The target is an HTH arsR-type domain-containing protein from unclassified Tessaracoccus.

Target sequence: MCPVKRHEIAFPPAANQLDVAAGLFRAMADPTRLLLMVALLRAELSVGELVERCGRPQSTVSRQLAVLRQAGLLTARRDGAHVHYRLTNIHVADMLTQALGHAEHLAGNLPHDHASE

Starting minibinder sequence: QIDLEFIYYEFFDGDEYADDDDFDEDDVMDLIAVLAASLADDYDADFFNAFDDLGPDERLAALAEIFSPDELEELLQMAEYIIEEYKKAKKKQ

Predicted starting complex, target first:
Amino acid sequence: MCPVKRHEIAFPPAANQLDVAAGLFRAMADPTRLLLMVALLRAELSVGELVERCGRPQSTVSRQLAVLRQAGLLTARRDGAHVHYRLTNIHVADMLTQALGHAEHLAGNLPHDHASE
Amino acid sequence: QIDLEFIYYEFFDGDEYADDDDFDEDDVMDLIAVLAASLADDYDADFFNAFDDLGPDERLAALAEIFSPDELEELLQMAEYIIEEYKKAKKKQ
């Protein structure tokens, strides 16, 4: 008996599934957007709190948040004059955490600007 | 079905724009980019990935690649409306 079934992903996957997944990765392909998402791993934060933590102009943060929200990586709610953001769900948080965990592994293999290429 | 009030608060969150004479062309283009992201039917994150590295003319040219002239005019009108509402609110303080 094969103990491994291709868990939850058919082959080939649905065509729109590949397009949607590619879009998620494109939206994440920016260090500022990744930093914003990391800040949101621990708490729901307002735009002002994200500006403070990321040290970027508010117009830049607001635009990057709109990109992530439109891609479905963040959700937002309005609270009076403030907008609060969170990661959409645990799948987004897990995806981000795994990507950063692997990146940390790769960076650990090249300490102190030890470039080989 | 864009929610302009939401965009207003997302962009101007409280205190960060205390002086209304601090709006430069880059701030206006950033607001237009937020509005464009909210209006696009099939949002393309690659389009917005490098906006921070583009000057104002380059940002406008990039928007023209995905929006028609009528859509661009609508975006500009929405941005003008939001900026004017902010300026009115600042004068009431």
């Amino acid at each position: 008996m094969c103990p491994v079934k291709r868990h939850e992903i058919a082959f080939p996957p649905a065509a729109n599934q590949l397009d949607v997944a590619a879009g998620l990765f494109r939206a994440m392909a920016d260090p500022t957007r990744l930093l914003l998402m990391v800040a949101l791993l621990r708490a729901e934060l307002s735009v002002g709190e994200l500006v403070e933590r990321c040290g970027r102009p508010q117009s830049t943060v607001s635009r990057q948040l709109a990109v992530l929200r439109q891609a479905g990586l963040l959700t937002a709610r309005r609270d009076g004059a403030h907008v609060h953001y969170r990661l959409t769900n645990i799948h987004v948080a897990d995806m981000l955490t795994q990507a950063l965990g692997h990146a940390e592994h790769l960076a650990g293999n090249l300490p102190h600007d030890h470039a080989s290429e | 079905q864009i929610d302009l009030e939401f965009i207003y608060y997302e962009f101007f969150d409280g205190d960060e724009y205390a002086d209304d004479d601090d709006f430069d062309e880059d701030d206006v283009m950033d607001l237009i980019a937020v509005l464009a992201a909210s209006l696009a039917d099939d949002y393309d994150a690659d389009f917005f990935n490098a906006f921070d590295d583009l000057g104002p003319d380059e940002r406008l040219a990039a928007l023209a690649e995905i929006f028609s002239p009528d859509e661009l005019e609508e975006l500009l009108q929405m941005a003008e409306y939001i900026i004017e509402e902010y300026k009115k609110a600042k004068k009431k303080q």

All structures and effects described here are computed predictions, and none has been confirmed by experiment.

## Step 1: F6L

Phe6, in the binder's first helix, rests against the target's Arg69, Ala76 and Val83. Replacing it with leucine is expected to help, and this variant becomes the working design. Leu6 keeps those partners and adds Arg78, while further away the binder's Asp52 gains a hydrogen bond to target Thr60. A smaller, branched side chain may fit this patch more comfortably than a flat ring.

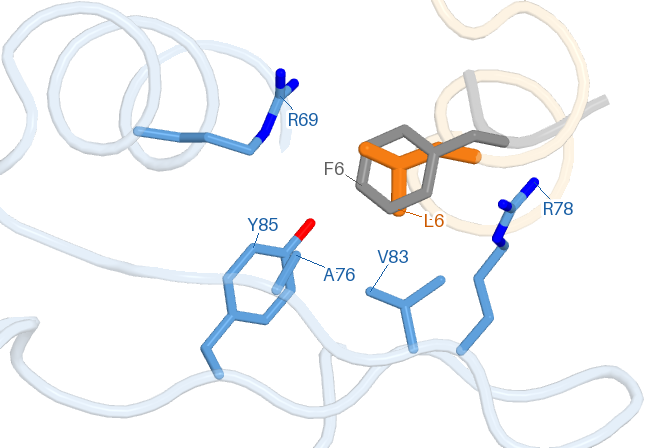
F6L beside target Arg69, Ala76, Arg78 and Val83, with the old side chain gray, the new one orange and target residues blue. Each close-up shows one of several predicted models, with close polar atoms joined by dashes; the discussion ignores those that don't recur across predictions.

## Step 2: E5D and D46G

The binder's Glu5 forms a salt bridge with target Arg78, and Asp46, in the third helix, grazes target Arg26. The two replacements are predicted to be tolerated, without gain, so the working design stands. The shorter Asp5 hardly reaches Arg78, and Gly46 has no stable partner. Neither original contact appears essential.

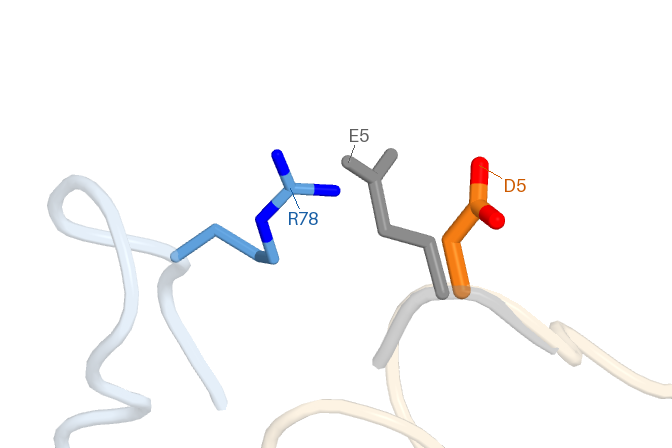
E5D near target Arg78.

## Step 3: D13K

Asp13, in the binder's first helix, lies against target Val47 and hydrogen-bonds through its backbone to Gln58. With lysine here, the modelled interaction gets weaker, and the replacement is dropped. Lys13 leans on both residues, but that hydrogen bond disappears, as do the contacts of binder Glu10 with target Ser62. The long, positive side chain may disturb how the helix sits on this arginine-rich face.

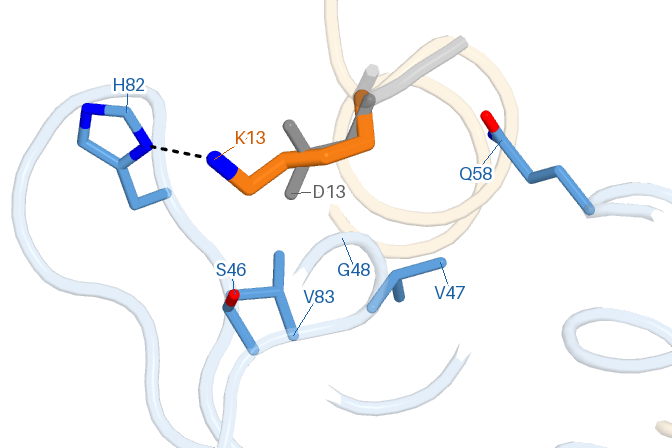
D13K with target Val47, Gly48, Gln58 and His82.

## Step 4: E10H, D30N and A33Y

The binder's Glu10 makes a salt bridge to target Arg69, a hydrogen bond to Tyr85 and backbone hydrogen bonds to Gln58 and Ser62. In the second helix, binder Asp30 touches target Ser59 and Ala33 brushes Arg63. Together the replacements are predicted to be severely damaging, and they are discarded. No reliable bound arrangement emerges, so new contacts cannot be read. Losing the Glu10 carboxylate is a plausible cause, but the bulky tyrosine or the loss of charge at position 30 could also contribute.

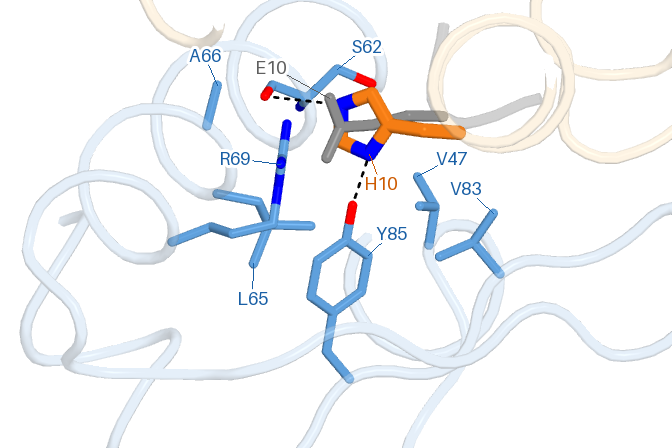
E10H among target Ser62, Ala66, Arg69 and Tyr85.

## Step 5: Y43E

Tyr43, in the loop between the binder's second and third helices, lies against target Arg26. Glutamate is predicted to be advantageous and joins the working design. Glu43 makes only glancing contact with Arg26, and no salt bridge appears, so direct contacts do not explain the gain. A general attraction between the acidic loop and the basic surface is one possibility.

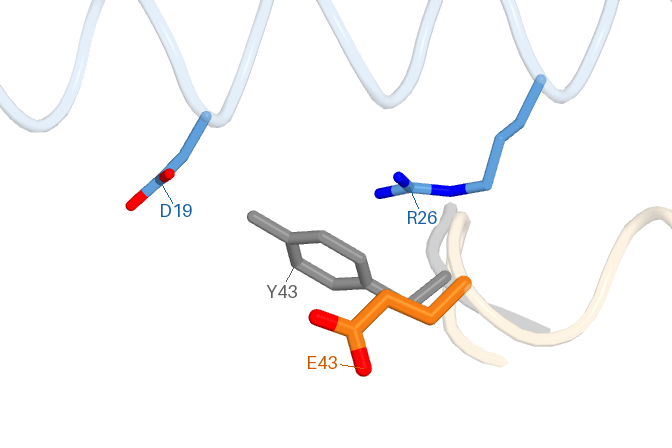
Y43E near target Asp19 and Arg26.

## Step 6: D42P and K92A

In the same binder loop, Asp42 touches target Gly23, whereas Lys92, in the fifth helix, has no lasting target contact. The modelled interaction gets stronger, and both replacements are kept. Pro42 sits against Gly23 and Ala71, the binder's Ala45 and Val34 pick up target Ala27 and Arg63 respectively, and Ala92 stays clear of the interface. Proline may stiffen the loop while offering a compact nonpolar surface, although its effect is not separated from that of K92A.

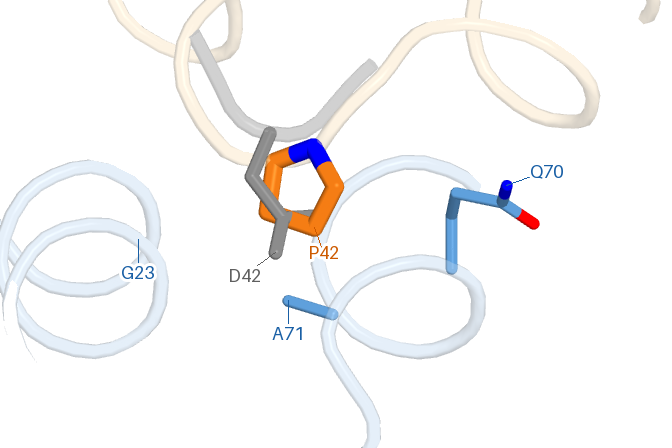
D42P with target Gly23, Gln70 and Ala71.

## Step 7: I7V, D13G and D15E

The binder's Ile7 lightly touches target Arg69, and its loop residue Asp15 skims Gln58. Asp13 at this stage lies against target Val47 and His82, with hydrogen bonds to His82, Gln58 and the Val83 backbone. This combination is expected to help and is carried forward.

Val7 and Glu15 remain marginal contacts, and Gly13 only brushes Val47, Gly48 and Gln58. Meanwhile, binder Glu10 regains its backbone hydrogen bond to target Ser62 and settles against Ser62 and Ala66. Removing the side chain at position 13 may let the helix seat better, though no replacement can be credited individually.

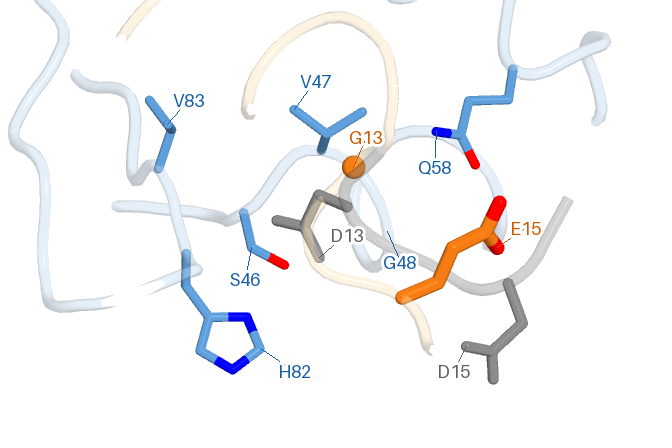
D13G and D15E near target Val47, Gly48, Gln58 and His82.

## Step 8: F12Y and P42F

Phe12 of the binder hydrogen-bonds through its backbone to target Gln58, and Pro42 rests on target Ala71. The pair of replacements is expected to hurt badly and is set aside. Tyr12 loses the hydrogen bond, while Phe42 spreads across Val20, Gly23 and Ala71. Broader contact is therefore no guarantee of a better prediction. The cost may come from giving up proline's rigidity, from the disturbance at Gln58, or from both.

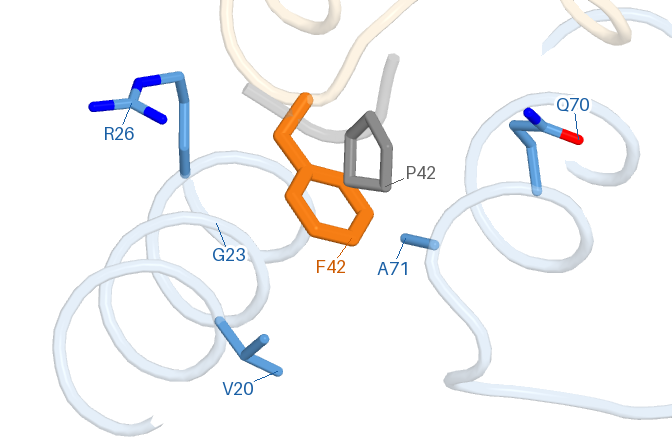
P42F against target Val20, Gly23 and Ala71.

## Step 9: D20R, D41P, F51L and D70E

Of these binder residues, only Phe51, in the third helix, has a steady partner, target Arg63. Asp20 and Asp41 lie in loops, and Asp70 in the fifth helix. The set is predicted to be advantageous, and the working design takes all four.

Leu51 still lies against Arg63, and the other new residues stay off the target. The binder's Phe48 gains a backbone hydrogen bond to Arg63, Tyr17 meets target Gln58, and an unfavorable approach of binder Arg59 to Arg63 disappears, although hydrogen bonds to target Gln70 and Ala29 are lost. A small repositioning of the binder may underlie the gain.

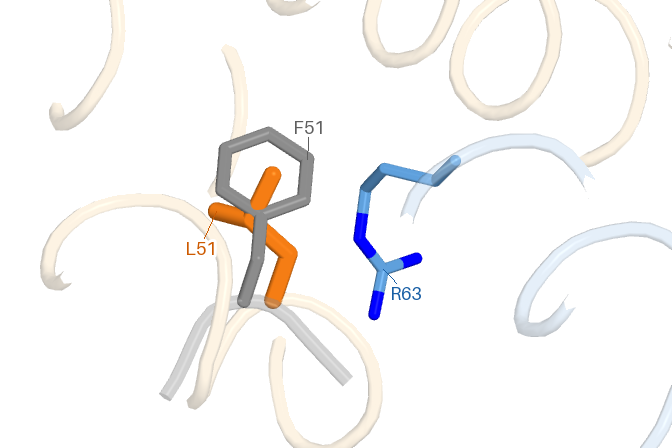
F51L beside target Arg63.

## Step 10: F47V and E65K

Neither Phe47, in the binder's third helix, nor Glu65, in its fourth, touches the target consistently. With both replaced, the modelled interaction gets stronger, and the pair is retained. Val47 and Lys65 of the binder also lack stable target partners, so the contacts offer no explanation. An effect on the binder's own fold is possible.

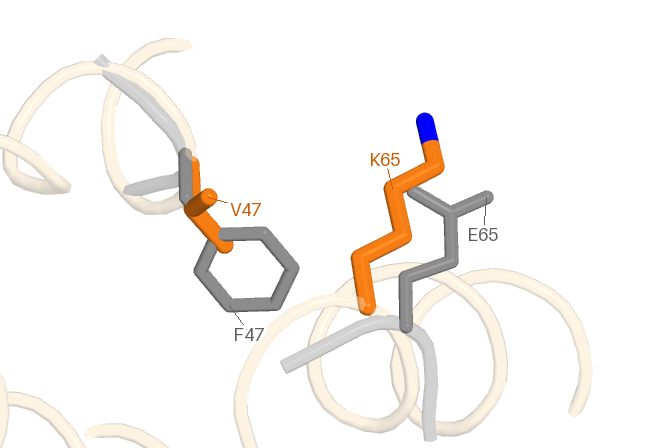
F47V and E65K, with no target residue close enough to be drawn.

## Step 11: E15D

The binder's Glu15 now hydrogen-bonds through its backbone to target Gln58. Returning to aspartate leaves the modelled interaction essentially unchanged, and Glu15 stays. Asp15 makes the same bond, as is reasonable for a main-chain contact. This suggests that D15E contributed little in step 7.

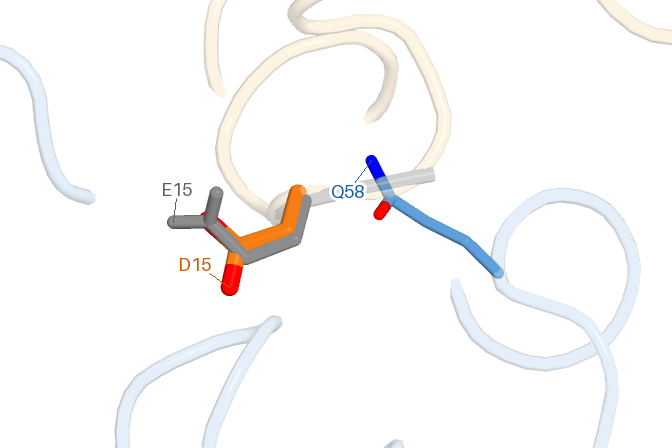
E15D next to target Gln58.

## Step 12: A33K

Ala33, in the binder's second helix, sits against target Arg63. Lysine is expected to hurt and is not adopted. Lys33 still touches Arg63 but brings a positive charge close to it. Repulsion is the likely penalty, perhaps with crowding, since the other large residue tried here, tyrosine, also belonged to a poorly performing variant.

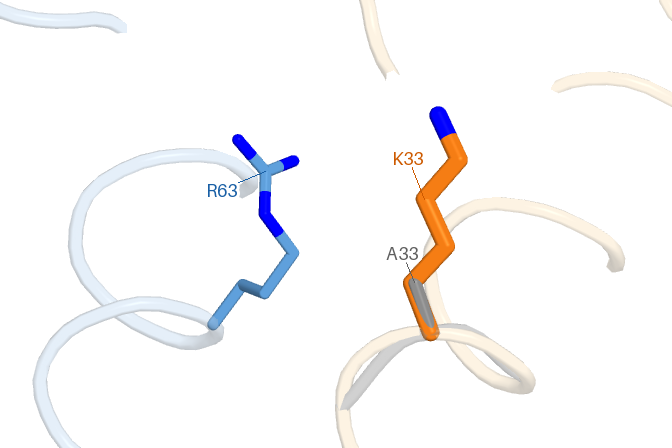
A33K beside target Arg63.

## Step 13: L39E

Leu39, also in the binder's second helix, makes only slight contact with target Gln70. Glutamate is predicted to be tolerated but brings no benefit, so leucine remains. Glu39 is just as loosely associated with Gln70. Added negative charge seems to achieve little at this peripheral position.

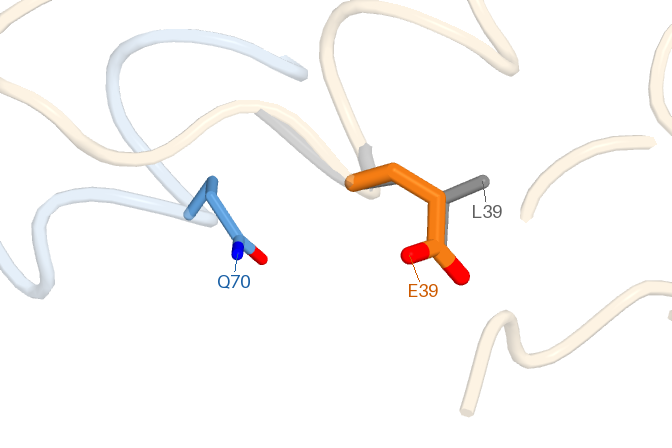
L39E near target Gln70.

## Step 14: E15S and D52R

Binder Glu15 contributes its backbone hydrogen bond to target Gln58. Asp52, in the third helix, forms a salt bridge with target Arg63 and a hydrogen bond with Thr60. The modelled interaction gets much weaker, and both replacements are rejected.

Ser15 preserves the backbone bond, but Arg52 has no steady partner, and the binder's Ala45 leaves target Arg26 and Ala27. Charge reversal next to Arg63 is the more likely cause and may displace the helix, although it is not tested alone.

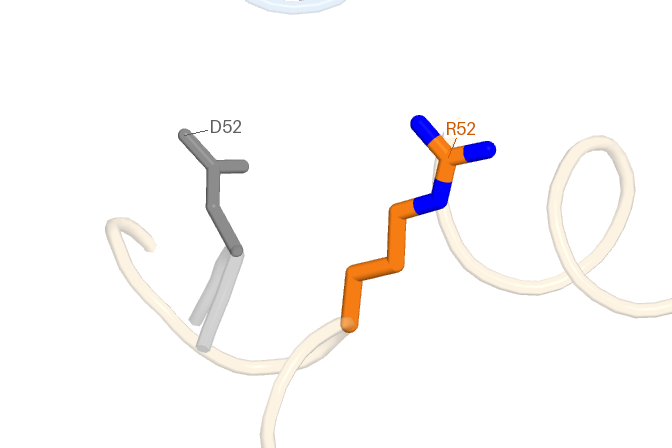
D52R, with the old binder laid onto the new pose and no target residue close enough to be drawn.

## Step 15: E5P and E43Q

The binder's Glu5 pairs with target Arg78, and Glu43 now hydrogen-bonds through its backbone to target Arg26. These replacements are expected neither to help nor to hurt, and the working design is unchanged. Pro5 gives up the salt bridge, while Gln43 keeps the backbone bond and adds a hydrogen bond to the main chain of target Asp19. Unless the effects cancel, neither charge is needed, which weakens the electrostatic explanation for step 5.

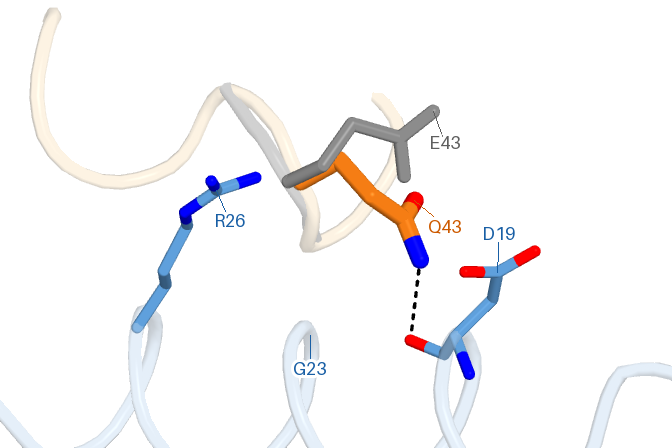
E43Q with target Asp19, Gly23 and Arg26.

## Step 16: E5W and L51Y

Binder Glu5 again starts from its salt bridge with target Arg78, and Leu51 lies against target Arg63. The two aromatic replacements are predicted to be tolerated, with no advantage, and are not kept. Trp5 only grazes Arg78, while Tyr51 maintains contact with Arg63, although the binder's Ala33 and Phe48 each lose a contact with that arginine. Position 5 appears permissive, having now accepted very different side chains.

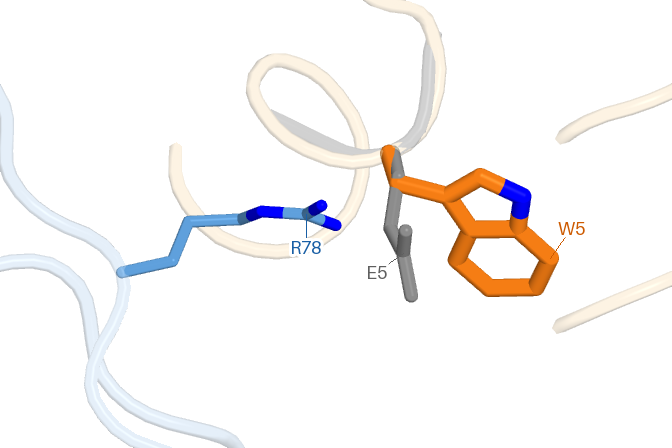
E5W near target Arg78.

## Step 17: L6A, F11L, G14D and D52P

In the binder, Leu6 covers target Arg69, Ala76, Arg78 and Val83, and Phe11 rests on Ser59 with a backbone hydrogen bond to Gln58. The loop residue Gly14 skims target Val47, Gly48 and Gln58, while Asp52 engages Thr60 and Arg63. The combination is predicted to be highly damaging and is discarded.

The binder no longer has a dependable position on the target. Alanine would shrink a nonpolar contact, and proline would remove a salt bridge and could distort the third helix, but the blame cannot be apportioned among the four.

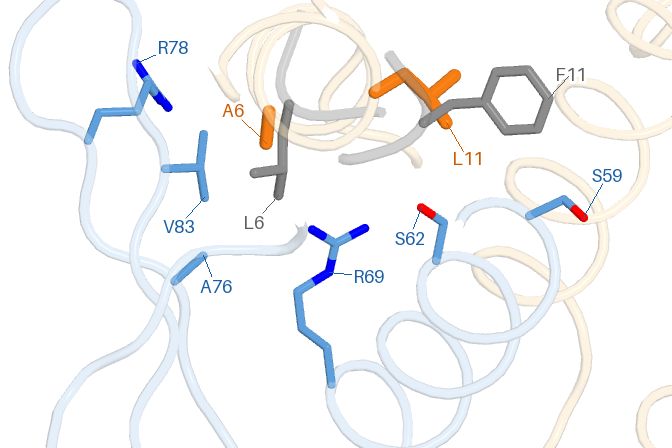
L6A and F11L with target Ser59, Ser62, Arg69, Ala76, Arg78 and Val83.

## What the target wants from a binder

The best design is the working design from step 10, whose modelled interaction is confidently placed and much stronger than that of the start. It carries F6L, I7V, D13G, D15E, D20R, D41P, D42P, Y43E, F47V, F51L, E65K, D70E and K92A.

Final sequence: QIDLELVYYEFFGGEEYADRDDFDEDDVMDLIAVLAASLAPPEDADVFNALDDLGPDERLAALAKIFSPEELEELLQMAEYIIEEYKKAKKAQ

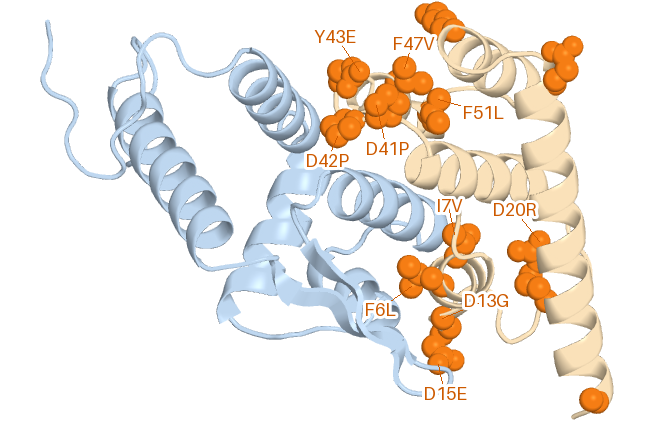
The final complex, with the target pale blue, the binder pale orange and side chains that differ from the start as orange spheres.

The predictions favor acidic side chains placed where they can both pair with an arginine and accept a hydrogen bond. Binder Glu10 does this with target Arg69 and Tyr85, and Asp52 with Arg63 and Thr60. Every variant that replaces either fares much worse, though always with other replacements present. The salt bridge from binder Glu5 to target Arg78, by contrast, appears dispensable.

Nonpolar contacts of modest size complete the modelled interface. Leucine at binder position 6 is favored over phenylalanine for the patch around target Ala76 and Val83. The binder's Ala33, Val34, Phe48 and Leu51 surround target Arg63, and compact Pro42 lies against Gly23 and Ala71. Target Gln58 is held largely by the binder's backbone, through Phe11, Glu15 and Glu16. The best design has glycine at binder position 13, and at position 43 glutamate is preferred to tyrosine, with glutamine apparently acceptable too.

The predictions argue against lysine at binder positions 13 and 33 and, less directly, against arginine or proline at 52 and a large aromatic residue at 42. Above all, they favor keeping positive charge away from the target's Arg63.